Side-chain replacements in an antibody against the chi subunit of DNA polymerase III

The target is the chi subunit of DNA polymerase III, the enzyme that replicates bacterial chromosomes. The site is a largely helical surface with adjoining loops and a short strand, where acidic side chains mix with hydrophobic ones.

Target sequence: MSQALFYVLEPTSPAATTDGQLKFVCQLAHYYYSQNARVYVLAQDKEQALLIDEALWQYDVSEFTPHNLVGEGPKSGSPIEIGWGTLRSSGRRHVLINLAQEVASFAVSFAQVVDFVPCEEKSKQQARERYKIYRNAGRAMQTEILK

Starting antibody Fv: VH: EVQLQESGPSLVKPSQTLSLTCSVTGDSVTSRIWSWIRKFPGNKLEYMGYISVSGSTLYHPSLKSRISITRDTSKNQHYLQLSSVTTEDTATYYCANILLAYWGEGTLVTVSA VL: DIVLTQSPATLSVTPGDSVSLSCRASQSVFIRLHWYQQKSHESPRLLIKYADVLLSGIPSRFSGSGSGTDFTLSINSVETEDFGMYFCQQYNEGLLTFGGGTKLEIK

Co-folded model of the target and the binder:
């Protein structure tokens, strides 16, 4: 069963700040990795993808979390891969962690999608549009509030 | 803002243990991976190793038998110990985060009889 | 162990000259190559990350390029405050290495 999980960010949440969001994304990626899932983190752009790459280096949750950027040669098989824009993951993966504004055309290939509802109103509207797309694709929808 | 400051003796005798402290302000010592780097006379930099968020360490292979990196969460500090030093260990020692974006001011340690 | 080889060891230039500093890796590091400046009696300062991403507050006369094994730091129209040491650095899976450095000095 395909699923979509939305995290609703409250303004007072530690995850509502730029650094807090990066840390939370790293914790999510590590969580799914620890469950033997293969993860694709899709950023809006290269700048955001590089910030996520840095954060995975910096926020060691337990031990080294294996990851690579899309386009790295021998590392294209790492359990966690980070891309941006319209770039696809190398091979099939179980979990998409989406930070992009629009739903990627390849999102349908992921059994689990994780997405966010940010605090800013325009971004909330974009998240509502993504929610509708996942729902119309037949995904089981879940919502969690991050306080 | 993250700030790092090294402290310790500036002169150490051969065969002794070099002990340095890095004091961290603006962040918790357990929230990031912290590193030690040294710069030799002649401007060569050597990455020595790190202590992770979980407390695990990784050391440069050439130093593995002599190096220890530890921390004290109550003092918000991490430490470098390098045993059995020789004059070849004379260098400026820096602490930094893993990404090497935040550096301490560095402390010169001279190993001399 | 990934060896980073910087060349030349020393560049002697006049303010206003444009220069390029080379860093070559013994095996591919993809874009994970970073550049640091260290002036006399100062700590190293990160200038460029991921081969070509200029950090905030660094003058636009600095730029980086390259991927894989061959990387270049360029300074367009050197200013007097630019003299000092320049190091390339890579990190991958916890083991970090530095290049031997290039000294940029006044002619």
């Amino acid at each position: 069963m395909s699923q979509a999980l939305f995290y609703v960010l409250e303004p007072t949440s530690p995850a509502a700040t730029t650094d807090g969001q990066l840390k939370f994304v790293c914790q999510l990626a590590h969580y799914y990795y620890s469950q033997n899932a293969r993860v694709y983190v899709l950023a809006q752009d290269k700048e955001q993808a590089l910030l996520i790459d840095e954060a995975l280096w910096q926020y060691d949750v337990s031990e080294f979390t294996p990851h690579n950027l899309v386009g790295e040669g021998p590392k294209s098989g790492s359990p966690i891969e980070i891309g941006w824009g319209t770039l696809r993951s190398s091979g099939r993966r179980h979990v998409l962690i989406n930070l992009a504004q629009e739903v990627a055309s390849f999102a349908v290939s992921f059994a689990q999608v994780v997405d966010f509802v940010p605090c800013e109103e325009k971004s909330k509207q974009q998240a509502r549009e993504r929610y509708k797309i996942y729902r119309n694709a037949g995904r089981a929808m879940q919502t969690e509030i991050l306080k | 803002e993250v700030q790092l400051q090294e402290s310790g003796p500036s002169l150490v005798k051969p065969s002794q243990t070099l002990s340095l402290t890095c004091s961290v302000t603006g962040d918790s010592v357990t929230s990031r991976i912290w590193s030690w780097i040294r710069k030799f006379p002649g401007n060569k930099l050597e990455y020595m190793g790190y202590i992770s968020v979980s407390g695990s360490t990784l050391y440069h292979p050439s130093l593995k038998s002599r190096i220890s990196i530890t921390r004290d969460t109550s003092k918000n500090q991490h430490y470098l110990q390098l045993s059995s030093v020789t004059t070849e260990d004379t260098a400026t020692y820096y602490c930094a985060n893993i990404l090497l974006a935040y550096w301490g001011e560095g402390t010169l340690v001279t190993v001399s009889a | 162990d990934i060896v980073l080889t910087q060349s030349p060891a020393t560049l002697s230039v006049t303010p206003g000259d444009s220069v390029s500093l080379s860093c070559r890796a013994s095996q591919s590091v993809f874009i994970r190559l970073h550049w640091y400046q260290q002036k006399s009696h100062e700590s190293p300062r990160l200038l460029i990350k991921y081969a070509d991403v200029l950090l905030s507050g660094i003058p636009s006369r600095f730029s980086g390029s390259g991927s894989g094994t061959d990387f270049t730091l360029s300074i367009n129209s050197v200013e007097t405050e630019d003299f000092g040491m320049y190091f390339c650095q890579q990190y991958n899976e916890g083991l970090l290495t530095f290049g031997g450095g290039t000294k940029l000095e006044i002619k």

All structures and binding changes described here are a computational model's predictions, not observations. Antibody residues carry the prefix H: or L: for the heavy or light chain, numbered sequentially along each, and target residues have no prefix. Each variant is made from and compared with the incumbent, the best design so far.

The predicted affinity for H:p.Leu99Tyr is compromised. In CDR-H3, H:Leu99 rests against the target's Glu54, Trp57 and Gln58, and tyrosine meets the same residues. The contacts do not explain the loss, though the larger ring may fit less well.

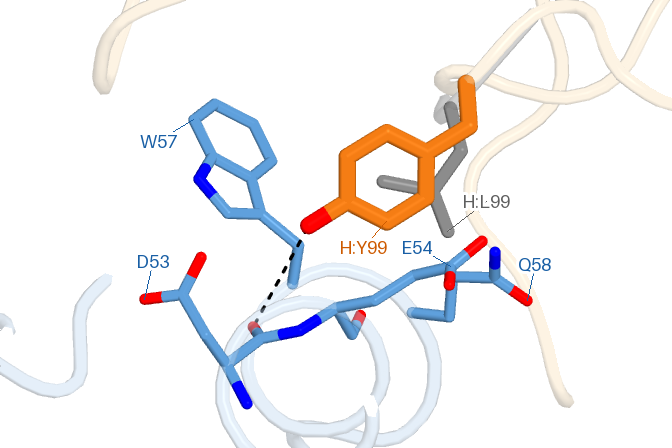
H:p.Leu99Tyr beside Glu54, Trp57 and Gln58, with the old side chain gray, the new one orange and target residues blue. Only one of the repeated predictions is pictured each time, with dashes for its possible hydrogen bonds; the text goes by what most predictions agree on, which may be fewer bonds.

L:p.Arg32Leu/L:p.Tyr91Val, when placed in the incumbent, shifts predicted binding very unfavorably. In CDR-L1, L:Arg32 forms salt bridges with Asp53 and Glu72, while L:Tyr91 in CDR-L3 lies against Trp57. The variant cannot be placed reliably on the target. Losing a positive charge among acids is a plausible cause, but neither replacement can be blamed alone.

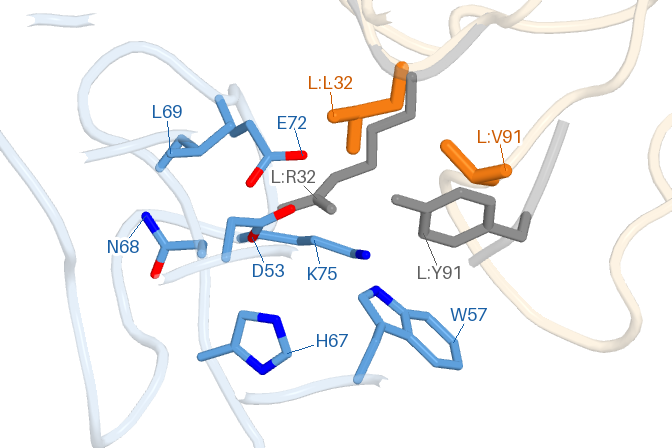
L:p.Arg32Leu/L:p.Tyr91Val laid onto the incumbent's pose, near Asp53, Trp57 and Glu72.

Carrying L:p.Asn92Pro, the binder is essentially unchanged in predicted binding. This CDR-L3 asparagine only grazes Trp57, and proline makes fuller contact. That brings no clear benefit, so the asparagine stays.

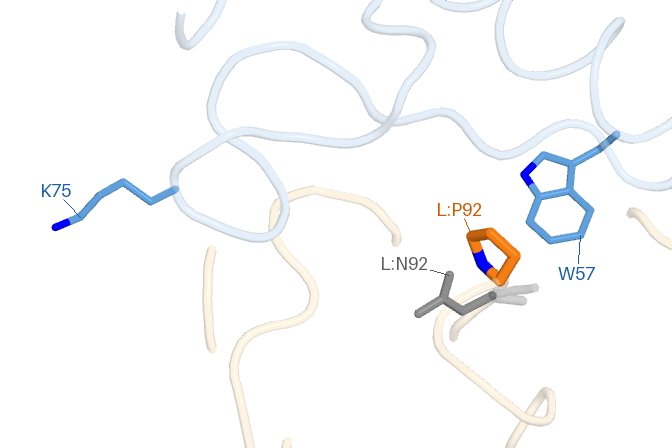
L:p.Asn92Pro with Trp57 and Lys75.

If L:p.Gly94Phe is applied, binding is expected to fall sharply. The CDR-L3 glycine brushes Trp57, whereas phenylalanine finds no lasting partner, although L:Tyr50 gains a hydrogen bond to the Leu50 backbone. The contacts hardly account for so large a loss, but the loop may accommodate a bulky ring poorly.

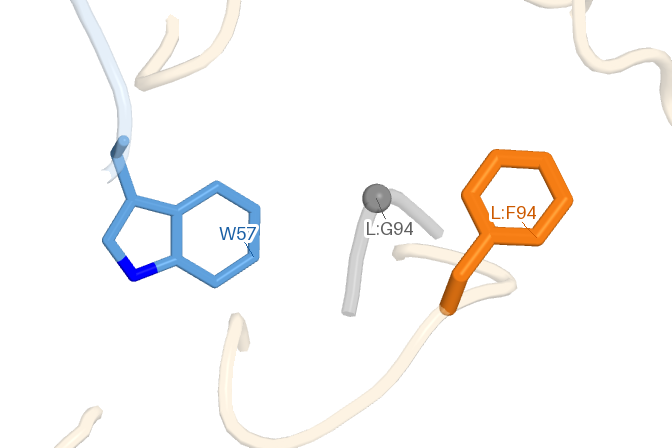
L:p.Gly94Phe with Trp57.

H:p.Ile33Val is expected to strengthen the complex. In CDR-H1, isoleucine only skims Trp57 and Gln58, while valine makes a backbone-to-backbone hydrogen bond with Gln58. A side chain one carbon smaller probably lets the main chains approach each other. This variant becomes the incumbent.

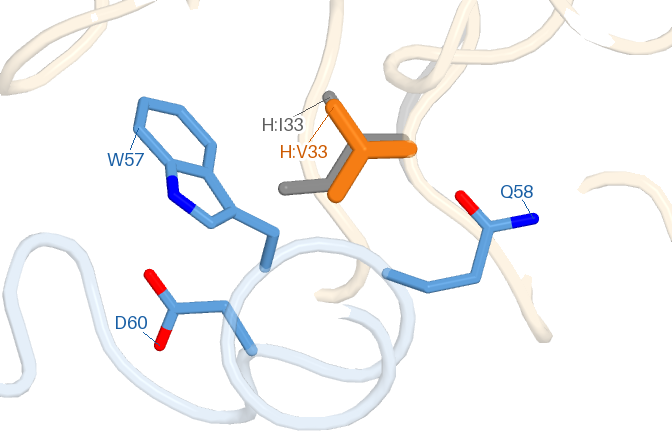
H:p.Ile33Val near Trp57, Gln58 and Asp60.

Relative to the incumbent, L:p.Phe30Leu/L:p.Tyr50Ala makes the modelled interaction far weaker. L:Phe30 in CDR-L1 covers Leu69, Gly71 and Glu72. L:Tyr50 in CDR-L2 lies across Leu50, Asp53 and Glu54 and hydrogen-bonds to Asp53. With both rings gone, no dependable binding arrangement emerges, and their shares of the loss cannot be separated here.

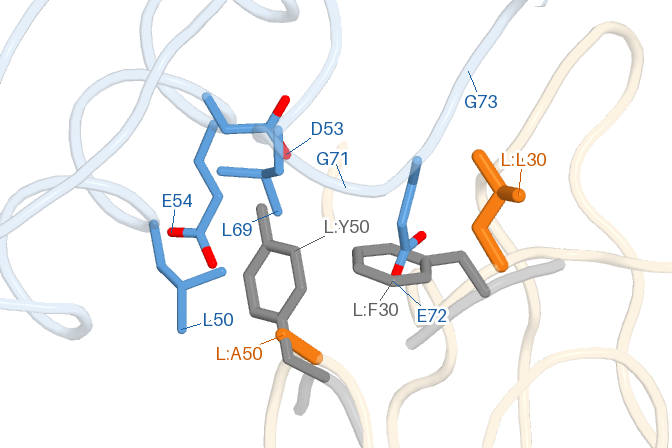
L:p.Phe30Leu/L:p.Tyr50Ala with Leu50, Asp53, Glu54, Leu69 and Glu72.

The predicted affinity for L:p.Tyr50Ser is severely compromised. Again the antibody has no reliable placement, so losing this tyrosine is damaging by itself. Serine keeps a hydroxyl but is presumably too short to cover the helix and reach Asp53.

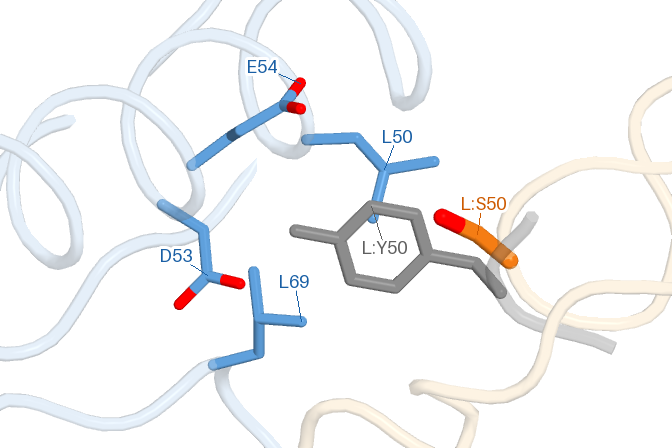
L:p.Tyr50Ser with Leu50, Asp53 and Glu54.

H:p.Val33Ile/H:p.Asn97Gly, when placed in the incumbent, shifts computed binding unfavorably. The restored isoleucine leans on Trp57 but lacks the backbone bond to Gln58, and glycine in CDR-H3 gives up the asparagine's faint touch on Gln58. H:Leu99 gains contact with Trp57, but H:Ile98 leaves Trp57 and Gln58, and H:Val53 leaves Asp60. The result agrees with valine's earlier advantage and leaves the glycine's part unknown.

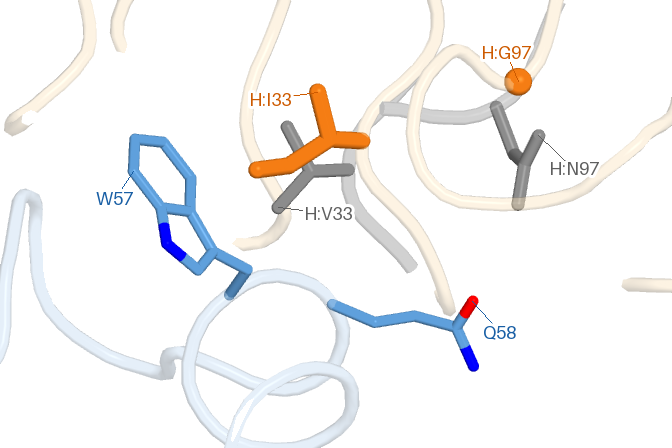
H:p.Val33Ile/H:p.Asn97Gly with Trp57 and Gln58.

Carrying H:p.Val53Tyr, the binder is impaired in predicted binding. The CDR-H2 valine sits against Tyr59 and Asp60. Tyrosine instead meets Gln58 and Tyr59 and hydrogen-bonds to their backbones. Meanwhile H:Arg32 and H:Ile98 lose their packing against Gln58, as does L:Lys49 against Glu54. The new bonds seem to come at the expense of the wider fit.

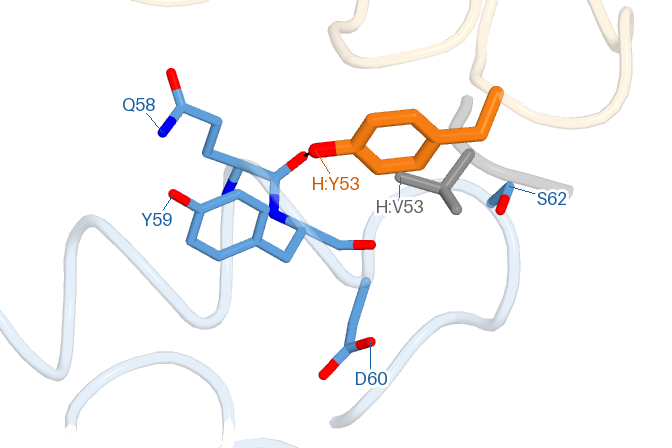
H:p.Val53Tyr near Gln58, Tyr59 and Asp60.

If L:p.Tyr91Asp is applied, binding is predicted to go down. Tyrosine presses against Trp57, which aspartate scarcely reaches. The replacement also brings negative charge toward Asp53 and Glu54, so repulsion may add to the lost packing.

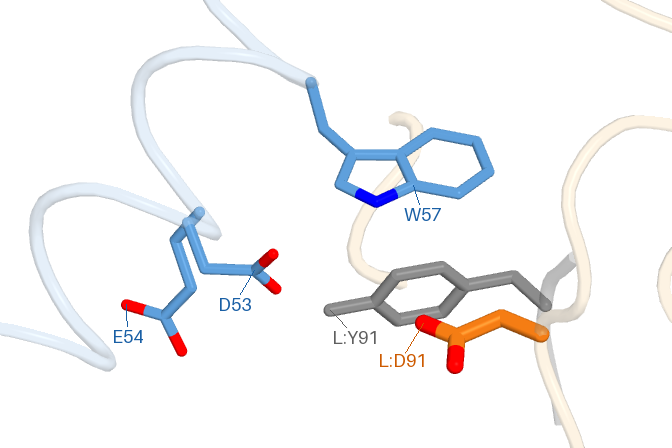
L:p.Tyr91Asp with Asp53, Glu54 and Trp57.

H:p.Ile98Met/L:p.Ile31Leu is expected to weaken the complex greatly. In CDR-H3, methionine keeps the isoleucine's contact with Trp57 but loses Gln58. In CDR-L1, leucine gives up Leu69 and only brushes Lys46. Both positions remain hydrophobic, which suggests that shape matters, though either replacement could dominate the loss.

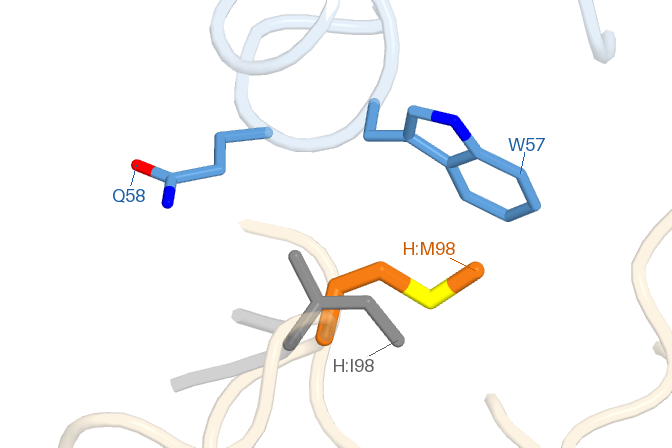
H:p.Ile98Met with Trp57 and Gln58.

Relative to the incumbent, L:p.Tyr91Arg/L:p.Gly94Pro makes the modelled interaction stronger. Arginine maintains the packing against Trp57, and its charge may suit the acidic surroundings. Proline trades glycine's slight touch on Trp57 for contact with Phe64 and may stiffen the loop.

CDR-H2 also gains hydrogen bonds to the target's backbone, from H:Tyr50 to Glu63, from H:Ser52 to Val61 and from the H:Val53 main chain to Asp60. Packing is lost between L:Phe30 and Gly71, L:Arg32 and Glu72, and L:Lys49 and Glu54. Neither replacement earns the credit alone, and both pass into the new incumbent.

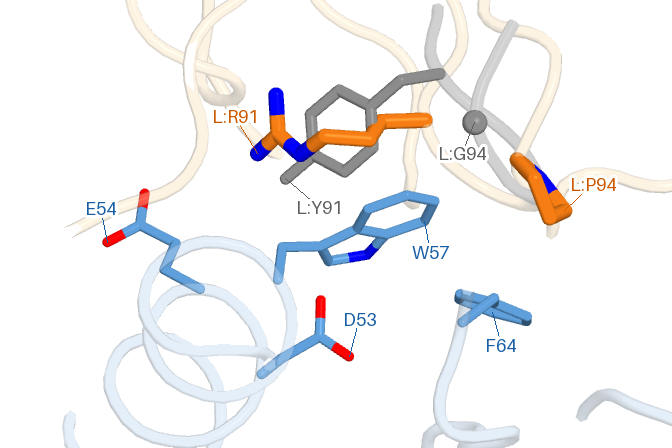
L:p.Tyr91Arg/L:p.Gly94Pro with Asp53, Glu54, Trp57 and Phe64.

The predicted affinity for H:p.Tyr50His is about unaltered. Histidine preserves the hydrogen bond to the Glu63 backbone, so either polar ring appears to serve. H:Ser56 gains packing against Ser62 and L:Lys49 against Glu54, while H:Leu58 loses Glu63. The tyrosine stays.

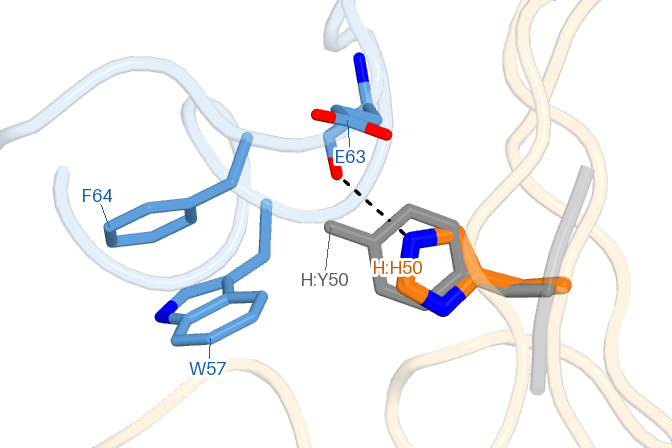
H:p.Tyr50His near Trp57, Glu63 and Phe64.

L:p.Phe30Tyr, when placed in the incumbent, shifts predicted binding favorably. Both rings lie against Glu72, and elsewhere L:Lys49 recovers its packing against Glu54. The hydroxyl may suit this polar edge, but it shows no new hydrogen bond, so the cause is uncertain. This variant becomes the incumbent.

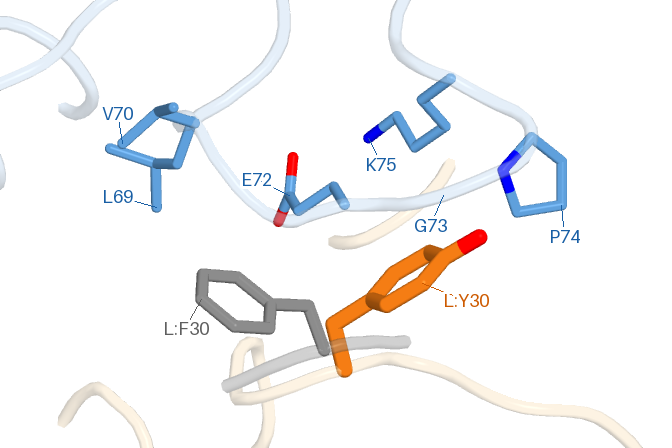
L:p.Phe30Tyr near Leu69, Glu72 and Gly73.

Carrying H:p.Leu99Ile/L:p.Arg91Gln, the binder is roughly unchanged in computed binding. Isoleucine keeps the contacts with Glu54 and Gln58, and glutamine keeps Trp57, although H:Arg32 loses its packing against Gln58. Unless the replacements offset each other, reaching Trp57 may matter more than positive charge at L:91. Neither is carried forward.

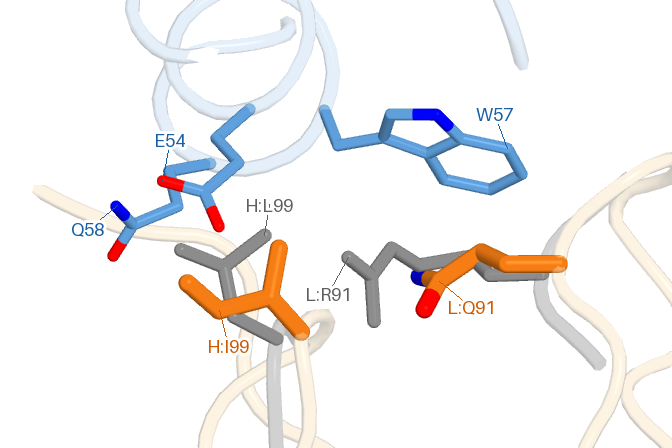
H:p.Leu99Ile/L:p.Arg91Gln with Glu54, Trp57 and Gln58.

If H:p.Ser56Leu/H:p.Thr57Tyr is applied, binding is expected to stay about flat. In CDR-H2, leucine adds Ser62 to the serine's contact with Glu63, while tyrosine, like threonine, only grazes Glu63. H:Val33 gains a backbone hydrogen bond to Gln58, and H:Leu58 loses Glu63. The extra bulk seems merely to redistribute contacts, and the incumbent stands.

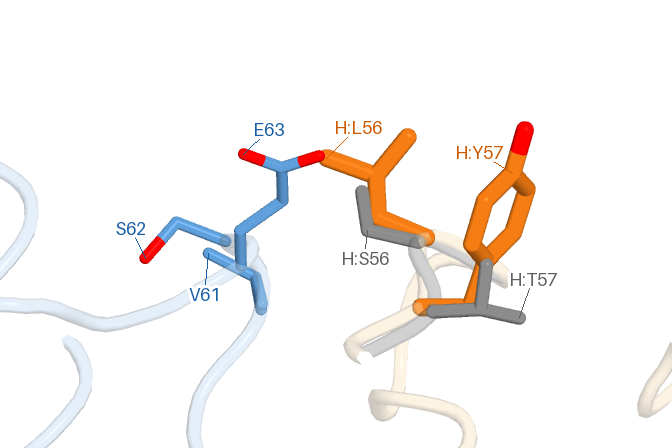
H:p.Ser56Leu/H:p.Thr57Tyr with Val61, Ser62 and Glu63.

The best design overall carries H:p.Ile33Val/L:p.Phe30Tyr/L:p.Tyr91Arg/L:p.Gly94Pro. It is predicted to bind far better than the starting antibody, and its interface is modelled with confidence.

Final sequence: VH: EVQLQESGPSLVKPSQTLSLTCSVTGDSVTSRVWSWIRKFPGNKLEYMGYISVSGSTLYHPSLKSRISITRDTSKNQHYLQLSSVTTEDTATYYCANILLAYWGEGTLVTVSA VL: DIVLTQSPATLSVTPGDSVSLSCRASQSVYIRLHWYQQKSHESPRLLIKYADVLLSGIPSRFSGSGSGTDFTLSINSVETEDFGMYFCQQRNEPLLTFGGGTKLEIK

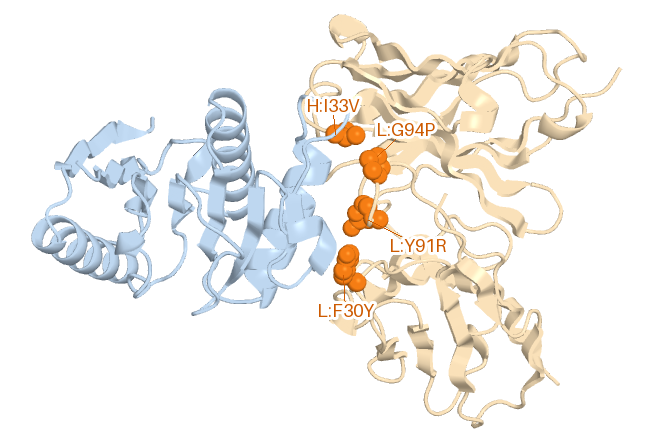
The whole final complex, with the target pale blue, the binder pale orange and side chains that differ from the start as orange spheres.

The predictions favor a binder that fits closely around the target's Trp57 and Gln58. That means branched aliphatic side chains at H:98 and H:99, a compact valine at H:33 whose backbone pairs with Gln58, and a side chain at L:91 long enough to lie against Trp57. Around the acidic Asp53, Glu54 and Glu72, they favor tyrosines at L:50 and L:30, alongside the salt bridges of L:Arg32 and L:Lys49 and the contact of L:Ile31 with Leu69. Along the loop from Asp60 to Phe64, they favor hydrogen bonds to the target's backbone, with valine at H:53, a polar ring at H:50, and L:Pro94 as introduced together with L:Arg91.

They disfavor large aromatic rings at H:53, H:99 and L:94, a short acid at L:91 and a small residue at L:50. Replacing L:Arg32, L:Ile31 or H:Ile98 also looks risky, though that evidence comes only from paired replacements. On this surface, an added contact is best judged by what happens to the fit around it.